The target is shikimate kinase from Actinomycetes.

Target sequence: MSESTAVLLIGITGSGKTHLAQALSARGVVRLSVDEEVHRLHGRYGVDYPEHEYFEREAPAVETVRAQLTELLRAGRSIVLDHGLWRRSDRDEWKKTVRAVGGRPLLVYLPASKESLLRRLAARNQRRDANALTVTPEALDDFFARFEPPTADEDAVSYNGDVEVIRSMVR

Starting minibinder: QKFSLFSLSGDLQYRYQLLLFDIYEYLKYGGEDSLADFIKKKSKKYDLDEKTLLEVYEKYKNPIFAFFKEFFNN

A model of the two together, with the target as the first chain:
């Protein structure tokens, strides 16, 4: 049997991460979403629990998704993990999980356009509900610098917008 | 209305926004620090009063998460 692939995504909002995961799902790759599992376990973000509790509720959802991922890989299915892998340590941990069950990790980097992020920020800051929190462009630059892009030794594939290229790498 | 980031000007508003990012990361990744120690360290780092910093934490912990979920979906 061919080695099952686990597609792991490095990207922030606006990079197209969820769109790529959904496009792969339409092409027979099983999409696993941490956000959807949190919703299944705990209900609606910001309605059924306060927003600041998301990550404490996320932790058990991540473990459930990890179990689902290992089960699918053992059964010979390829998957795409729709979960932000912001830090190198998170990427390394997931790669270890995938390899431990005989799967092949495929790390895909979706570079973010700073111009696009700044445009979205400006639009958000002008919305009627923007009274919740206004973030300046300078503050966004600082936070963007906290994102850990992949290094050469991670063997990440840069996504150029063509899902068929990524799909061809998945068995 | 008590404390509001939007009534601050210049450098002070920027320092509070950086503090909110630190709060987000503290809550997301955890750390070895208790909340009290985290607050003390950030008070020193940003030259901000501990009581005011705690008020910022309590007022903005949900809005900062909503922002990051919208923008960074991490």
């Amino acid at each position: 049997m061919s080695e099952s692939t686990a597609v792991l995504l490095i990207g922030i909002t606006g990079s197209g991460k969820t769109h790529l995961a959904q496009a792969l799902s339409a092409r027979g790759v099983v999409r696993l979403s941490v956000d959807e599992e949190v919703h299944r376990l705990h209900g609606r973000y910001g309605v059924d629990y306060p927003e600041h509790e998301y990550f404490e509720r996320e932790a058990p959802a991540v473990e459930t998704v990890r179990a689902q991922l290992t089960e699918l890989l053992r059964a010979g299915r390829s998957i795409v993990l729709d979960h932000g892998l912001w830090r190198r340590s998170d990427r390394d941990e997931w790669k270890k999980t995938v390899r431990a069950v005989g799967g092949r990790p495929l790390l895909v980097y979706l570079p973010a356009s700073k111009e696009s992020l700044l445009r979205r920020l400006a639009a958000r800051n002008q919305r009627r509900d923007a009274n919740a929190l206004t973030v300046t462009p300078e503050a966004l630059d600082d936070f963007f610098a906290r994102f850990e892009p992949p290094t050469a030794d991670e063997d990440a594939v840069s996504y150029n917008g063509d899902v068929e290229v990524i799909r061809s790498m998945v068995r | 209305q008590k404390f509001s980031l939007f009534s601050l000007s210049g450098d002070l508003q920027y320092r509070y926004q950086l503090l909110l990012f630190d709060i987000y990361e503290y809550l997301k990744y955890g750390g070895e620090d208790s909340l009290a120690d985290f607050i003390k360290k950030k008070s020193k780092k940003y030259d901000l009063d501990e009581k005011t910093l705690l008020e910022v934490y309590e007022k903005y912990k949900n809005p900062i998460f909503a922002f990051f979920k919208e923008f960074f979906n991490n």

All structures and binding effects described here are computed predictions; none come from measurements.

## Design 1: F6Y/L27I

Could you tell me whether F6Y/L27I improves this binder's predicted affinity for the target?

Prediction: Yes, affinity improves. The binder's loop residue F6 rests against target A132, L133 and T134. Tyrosine adds a hydroxyl group, stays against T134 and hydrogen-bonds to the backbone of A132 and T134. In binder helix 1, L27 only grazes target F55, and I27 makes no lasting contact here. The new hydrogen bonds may explain the gain, though neither change is tested alone. Both carry forward.

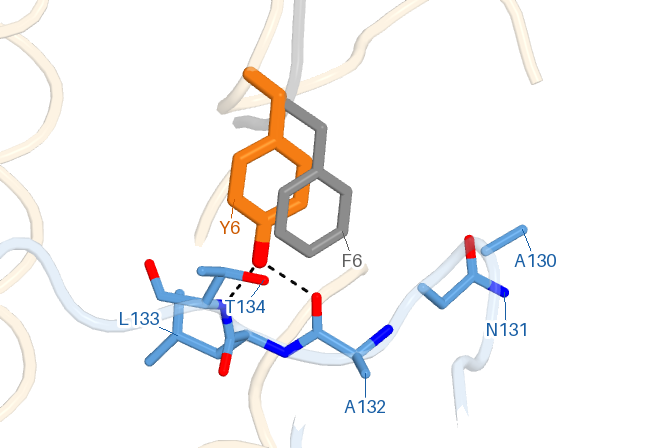
F6Y beside target A132, L133 and T134, with the old side chain gray, the new one orange and target residues blue. The close-ups each come from a single predicted structure, whose polar contacts are dashed; a bond that most other predictions lack is treated as absent in the text.

## Design 2: E70T/N73I

For modelled binding, is E70T/N73I an upgrade or a downgrade?

Prediction: A severe downgrade. In binder helix 3, E70 forms a salt bridge with target R124 and a backbone hydrogen bond to T13, while N73 touches target K17 and bonds to G84, backbone to backbone. The variant cannot be placed reliably on the target, so its contacts are unknown. Losing the negative charge beside an arginine is one plausible cause.

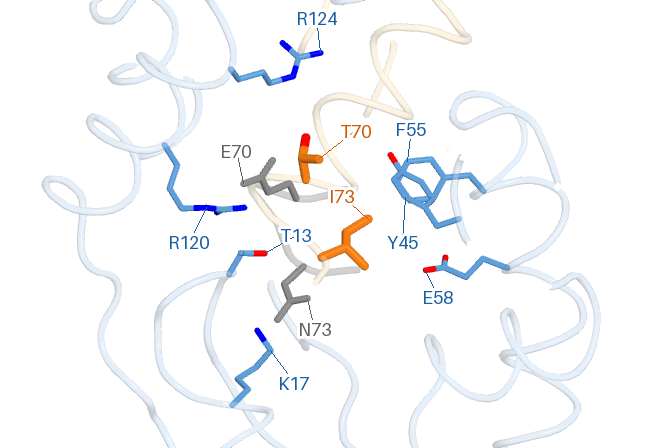
E70T and N73I with target T13, K17, R120 and R124.

## Design 3: F65E/F67I

How would you characterise the computed effect of F65E/F67I on binding?

Prediction: Very unfavourable. In binder helix 3, F65 lies against target H52, and F67 against target L121, R124, V135 and F143. With both rings replaced, no dependable bound arrangement emerges. Putting a charge at one packing position and a shorter, branched side chain at the other could each contribute.

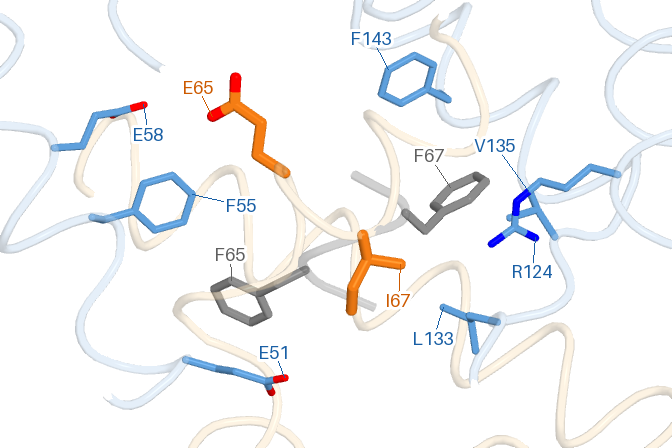
F65E and F67I with target E51, F55, R124, V135 and F143.

## Design 4: Y6E/N73S

Gain, loss or no change from Y6E/N73S?

Prediction: Essentially no change. In the binder's loop, E6 gives up tyrosine's bonds to the target backbone but still touches and hydrogen-bonds to T134. In helix 3, S73 trades contacts with target K17 and G84 for ones with T13 and F55. The replacements may offset the losses. Neither change is kept.

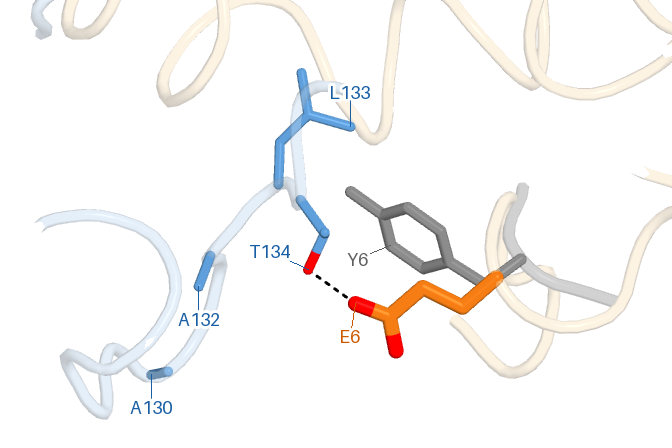
Y6E with target A132, L133 and T134.

## Design 5: F67M

Is F67M predicted to improve on the best design so far?

Prediction: Yes, an improvement. Methionine keeps this helix 3 position against target R124, V135 and F143, although it loses L121. Elsewhere, binder F21, F71 and F72 gain contacts with target A139, T13 and R146, respectively. A flexible hydrophobic side chain may let the surrounding interface settle better than a rigid ring does. F67M carries forward.

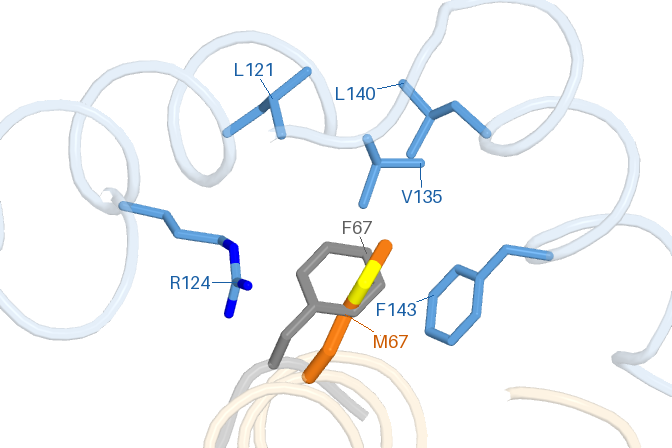
F67M with target L121, R124, V135 and F143.

## Design 6: L18R/N62R

Is binding expected to be tighter or looser after L18R/N62R?

Prediction: Much looser. In binder helix 1, L18 sits against target A139 and D142. Arginine forms a salt bridge with D142 but brings its positive charge close to target R146. In helix 3, N62 hydrogen-bonds to the backbone of target E51 and H52 and to the H52 side chain. R62 exchanges these bonds for a salt bridge with E51 and a bond to the target's G46 backbone. Repulsion and lost hydrogen bonds may outweigh the new charge pairs.

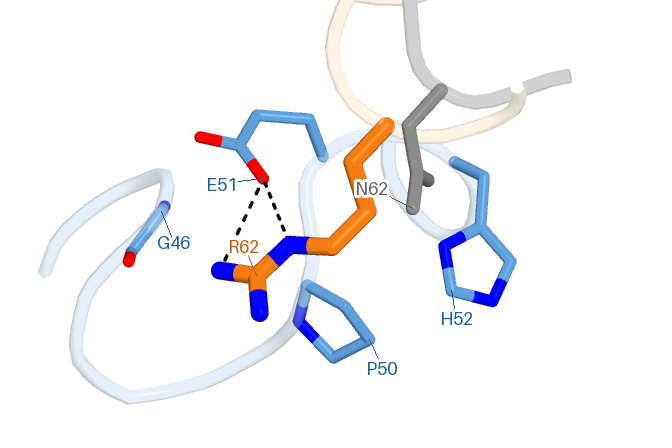
N62R with target G46, P50, E51 and H52.

## Design 7: Y60F/F72R

Would you tell me whether Y60F/F72R improves the predicted affinity?

Prediction: No, affinity drops sharply. F72, in binder helix 3, fills a largely aromatic pocket of target I12, W86, F143, F144, R146 and F147. Arginine retains only W86 and sits near the like-charged target R87. In the same helix, Y60 leans on target L133, whereas F60 merely brushes N131. Losing the pocket contacts seems the larger cost, but the pair does not separate the effects.

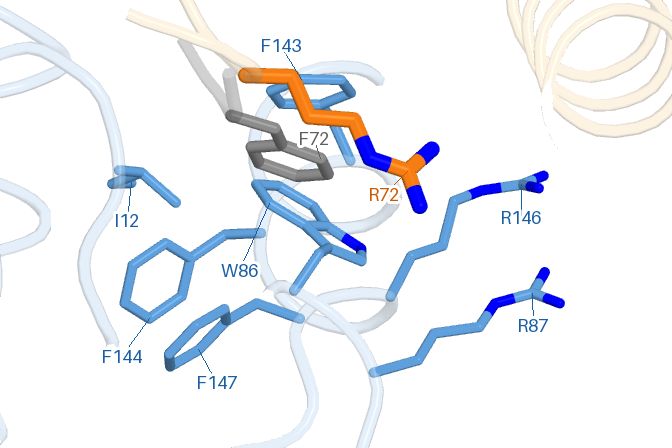
F72R with target I12, W86, R87, F143, F144 and F147.

## Design 8: F65Q/N74H

Is F65Q/N74H an upgrade or a downgrade for computed binding?

Prediction: A large downgrade. Binder F65 in helix 3 rests on target H52, while glutamine only skims H52 and F55. The binder's last residue, 74, hardly meets target K17 and D35 as either asparagine or histidine. Both designs that make position 65 polar fare badly, suggesting that its ring matters, although each includes another change.

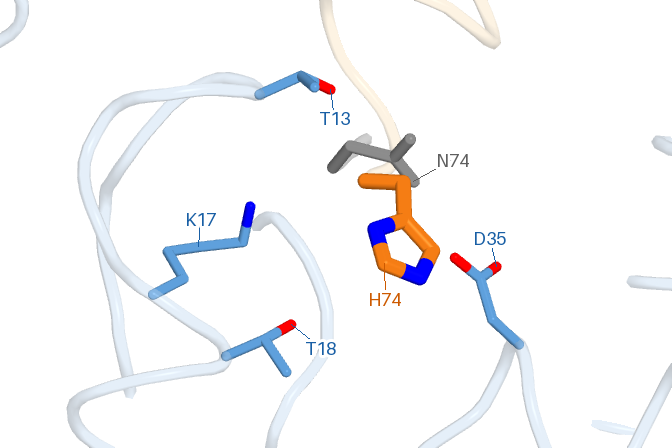
N74H with target T13, K17, T18 and D35.

## Design 9: E25D/K69Q

What effect is E25D/K69Q expected to have on binding?

Prediction: Unfavourable; binding suffers greatly. E25 in binder helix 1 touches target W86 and forms salt bridges with R87 and R146. K69 in helix 3 pairs with target D35 and lies along Y45 and Y54. The variant's placement is too uncertain to read contacts from. Aspartate keeps the charge but shortens the reach, and glutamine cannot form a salt bridge, so either could be responsible.

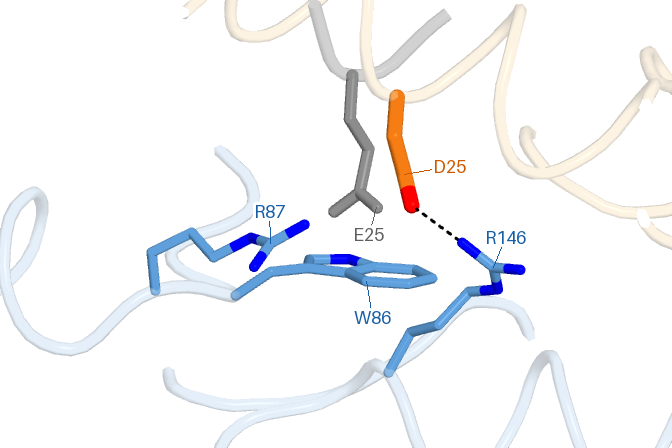
E25D with target W86, R87 and R146.

## Design 10: Y6S/Y14T

Does Y6S/Y14T bring a gain, a loss or no change?

Prediction: A gain. In binder helix 1, T14 preserves tyrosine's packing against target E138 and A139 and adds a hydrogen bond to T136. In the loop, S6 loses the bonds to target A132 and T134 and has no persistent contact. The new bond at 14 may account for the gain, and those at 6 appear dispensable here. Both changes carry forward, joining L27I and F67M.

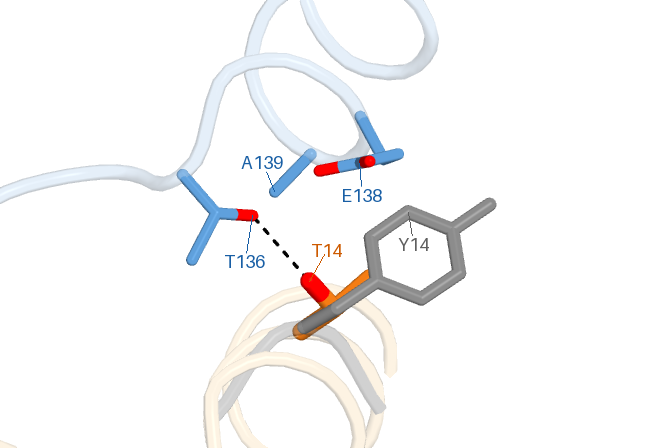
Y14T with target T136, E138 and A139.

## Design 11: K59E/N74Q

Would you kindly say whether K59E/N74Q is predicted to beat the best design so far?

Prediction: No, they are roughly equal. K59 in binder helix 3 scarcely reaches target N131, and E59 finds no stable partner. At the binder's tip, Q74 keeps asparagine's faint contacts with target T13, K17 and D35 and adds equally faint ones with D82, H83 and G84. Both positions seem peripheral, and neither change is kept.

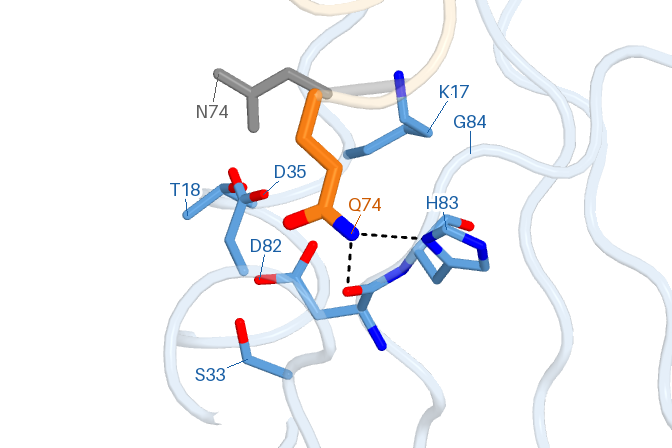
N74Q with target K17, D35, D82, H83 and G84.

## Design 12: Q17F

Tighter or looser modelled binding after Q17F?

Prediction: Neither, really. Q17 in binder helix 1 hydrogen-bonds to target T134 and T136 and touches V135 and A139. Phenylalanine cannot make those bonds but spreads across all of these residues and L133. Broader packing apparently compensates for the lost polar contacts. Q17 stays.

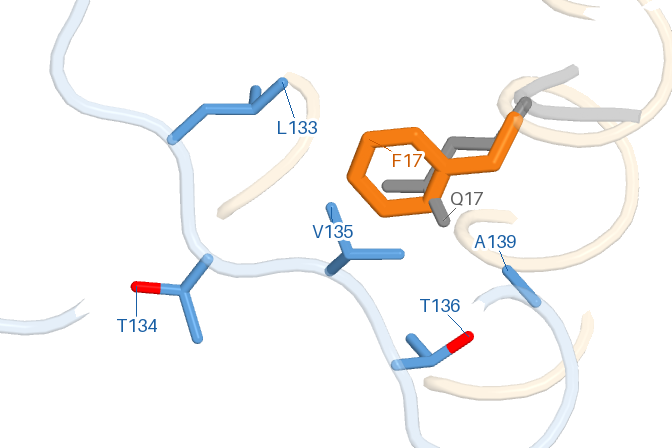
Q17F with target L133, T134, V135, T136 and A139.

## Design 13: E70D

May I ask whether E70D improves the computed affinity?

Prediction: No, affinity falls steeply. E70 in binder helix 3 now forms a salt bridge with target R127 and a backbone hydrogen bond to T13. Aspartate loses both and rests against target R120, while binder F21, Y29 and Y60 also lose contacts. The charge is unchanged, so glutamate's extra carbon probably supplies reach that this site needs.

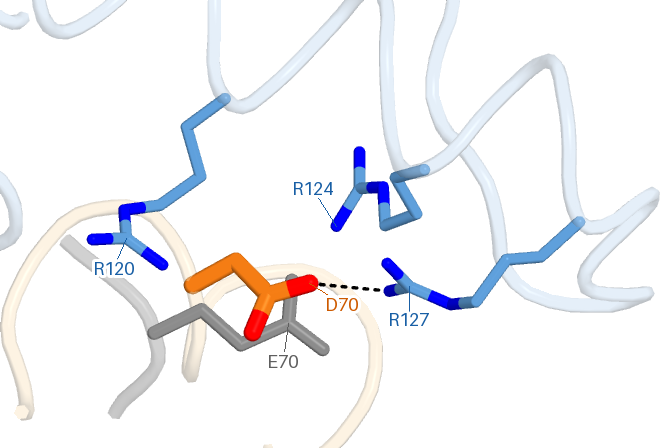
E70D with target R120, R124 and R127.

## Design 14: K28Y

For predicted binding, is K28Y an upgrade or a downgrade?

Prediction: A major downgrade. K28 in binder helix 1 both lies against target F55 and forms a salt bridge with E58. Tyrosine keeps the packing but has no charge to offer E58. Contacts also shift elsewhere, with binder E25 leaving target W86, for example. The missing salt bridge or the added bulk may be responsible.

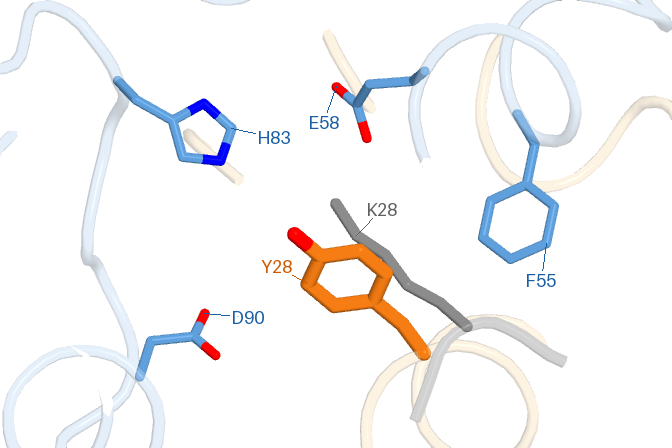
K28Y with target F55, E58, H83 and D90.

## Design 15: K28R/N73S

How is K28R/N73S expected to affect binding?

Prediction: Very unfavourably. In binder helix 1, R28 retains lysine's contact with target F55 and its salt bridge with E58. In helix 3, N73 hydrogen-bonds to target G84 and W86, whereas S73 only grazes T13. Those lost bonds are a possible cause, yet N73S is tolerated alongside Y6E in design 4, on an earlier sequence. Arginine's bulk could also matter, and the contacts do not settle the question.

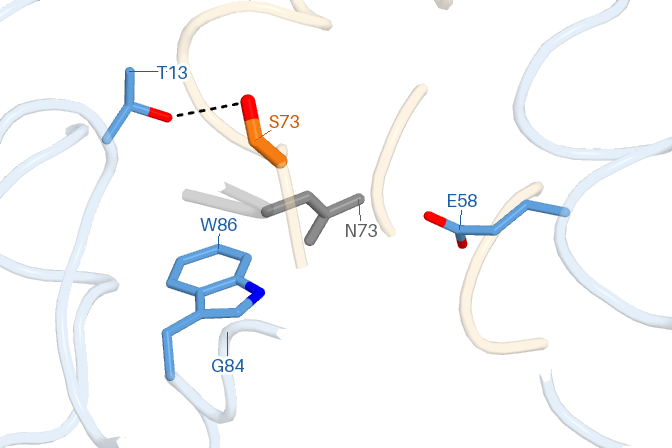
N73S with target T13, E58, G84 and W86.

## Which design ranks highest?

Design 10 does, with predicted binding far better than the start. It differs from the starting sequence by F6S/Y14T/L27I/F67M.

Its sequence: QKFSLSSLSGDLQTRYQLLLFDIYEYIKYGGEDSLADFIKKKSKKYDLDEKTLLEVYEKYKNPIFAMFKEFFNN

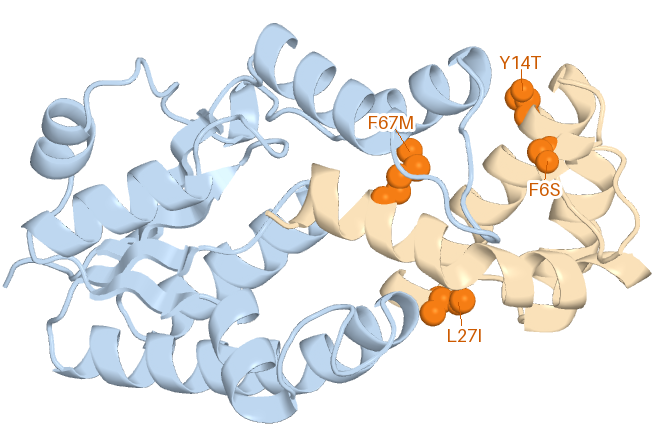
The whole final complex, with the target pale blue, the binder pale orange and the side chains of F6S/Y14T/L27I/F67M as orange spheres.

## What does this target want from a binder?

The predictions favor an interface carried by binder helices 1 and 3, with hydrophobic side chains gathered around target F143. Binder F21, M67, F68, F71 and F72 all meet that residue, and flexible methionine outperforms phenylalanine at 67. A ring also appears preferred at 65, against target H52 and F55.

Around this core, they favor complementary charges of suitable length: binder E70 for target R127, K28 for E58, K69 for D35, and E25 for R87 and R146. Single changes support glutamate at 70 and lysine at 28, while the evidence for 25 and 69 comes from a pair. Binder T14, N62 and N73 supply hydrogen bonds. Position 17 accepts glutamine or phenylalanine, and positions 6, 59 and 74 appear to have some latitude.

The predictions argue against shortening the glutamates at 25 and 70, enlarging residue 28, neutralising 69, making 65 polar, or placing arginine at 18, 62 or 72. A new salt bridge is no assurance of a better design when it displaces hydrogen bonds or brings like charges together.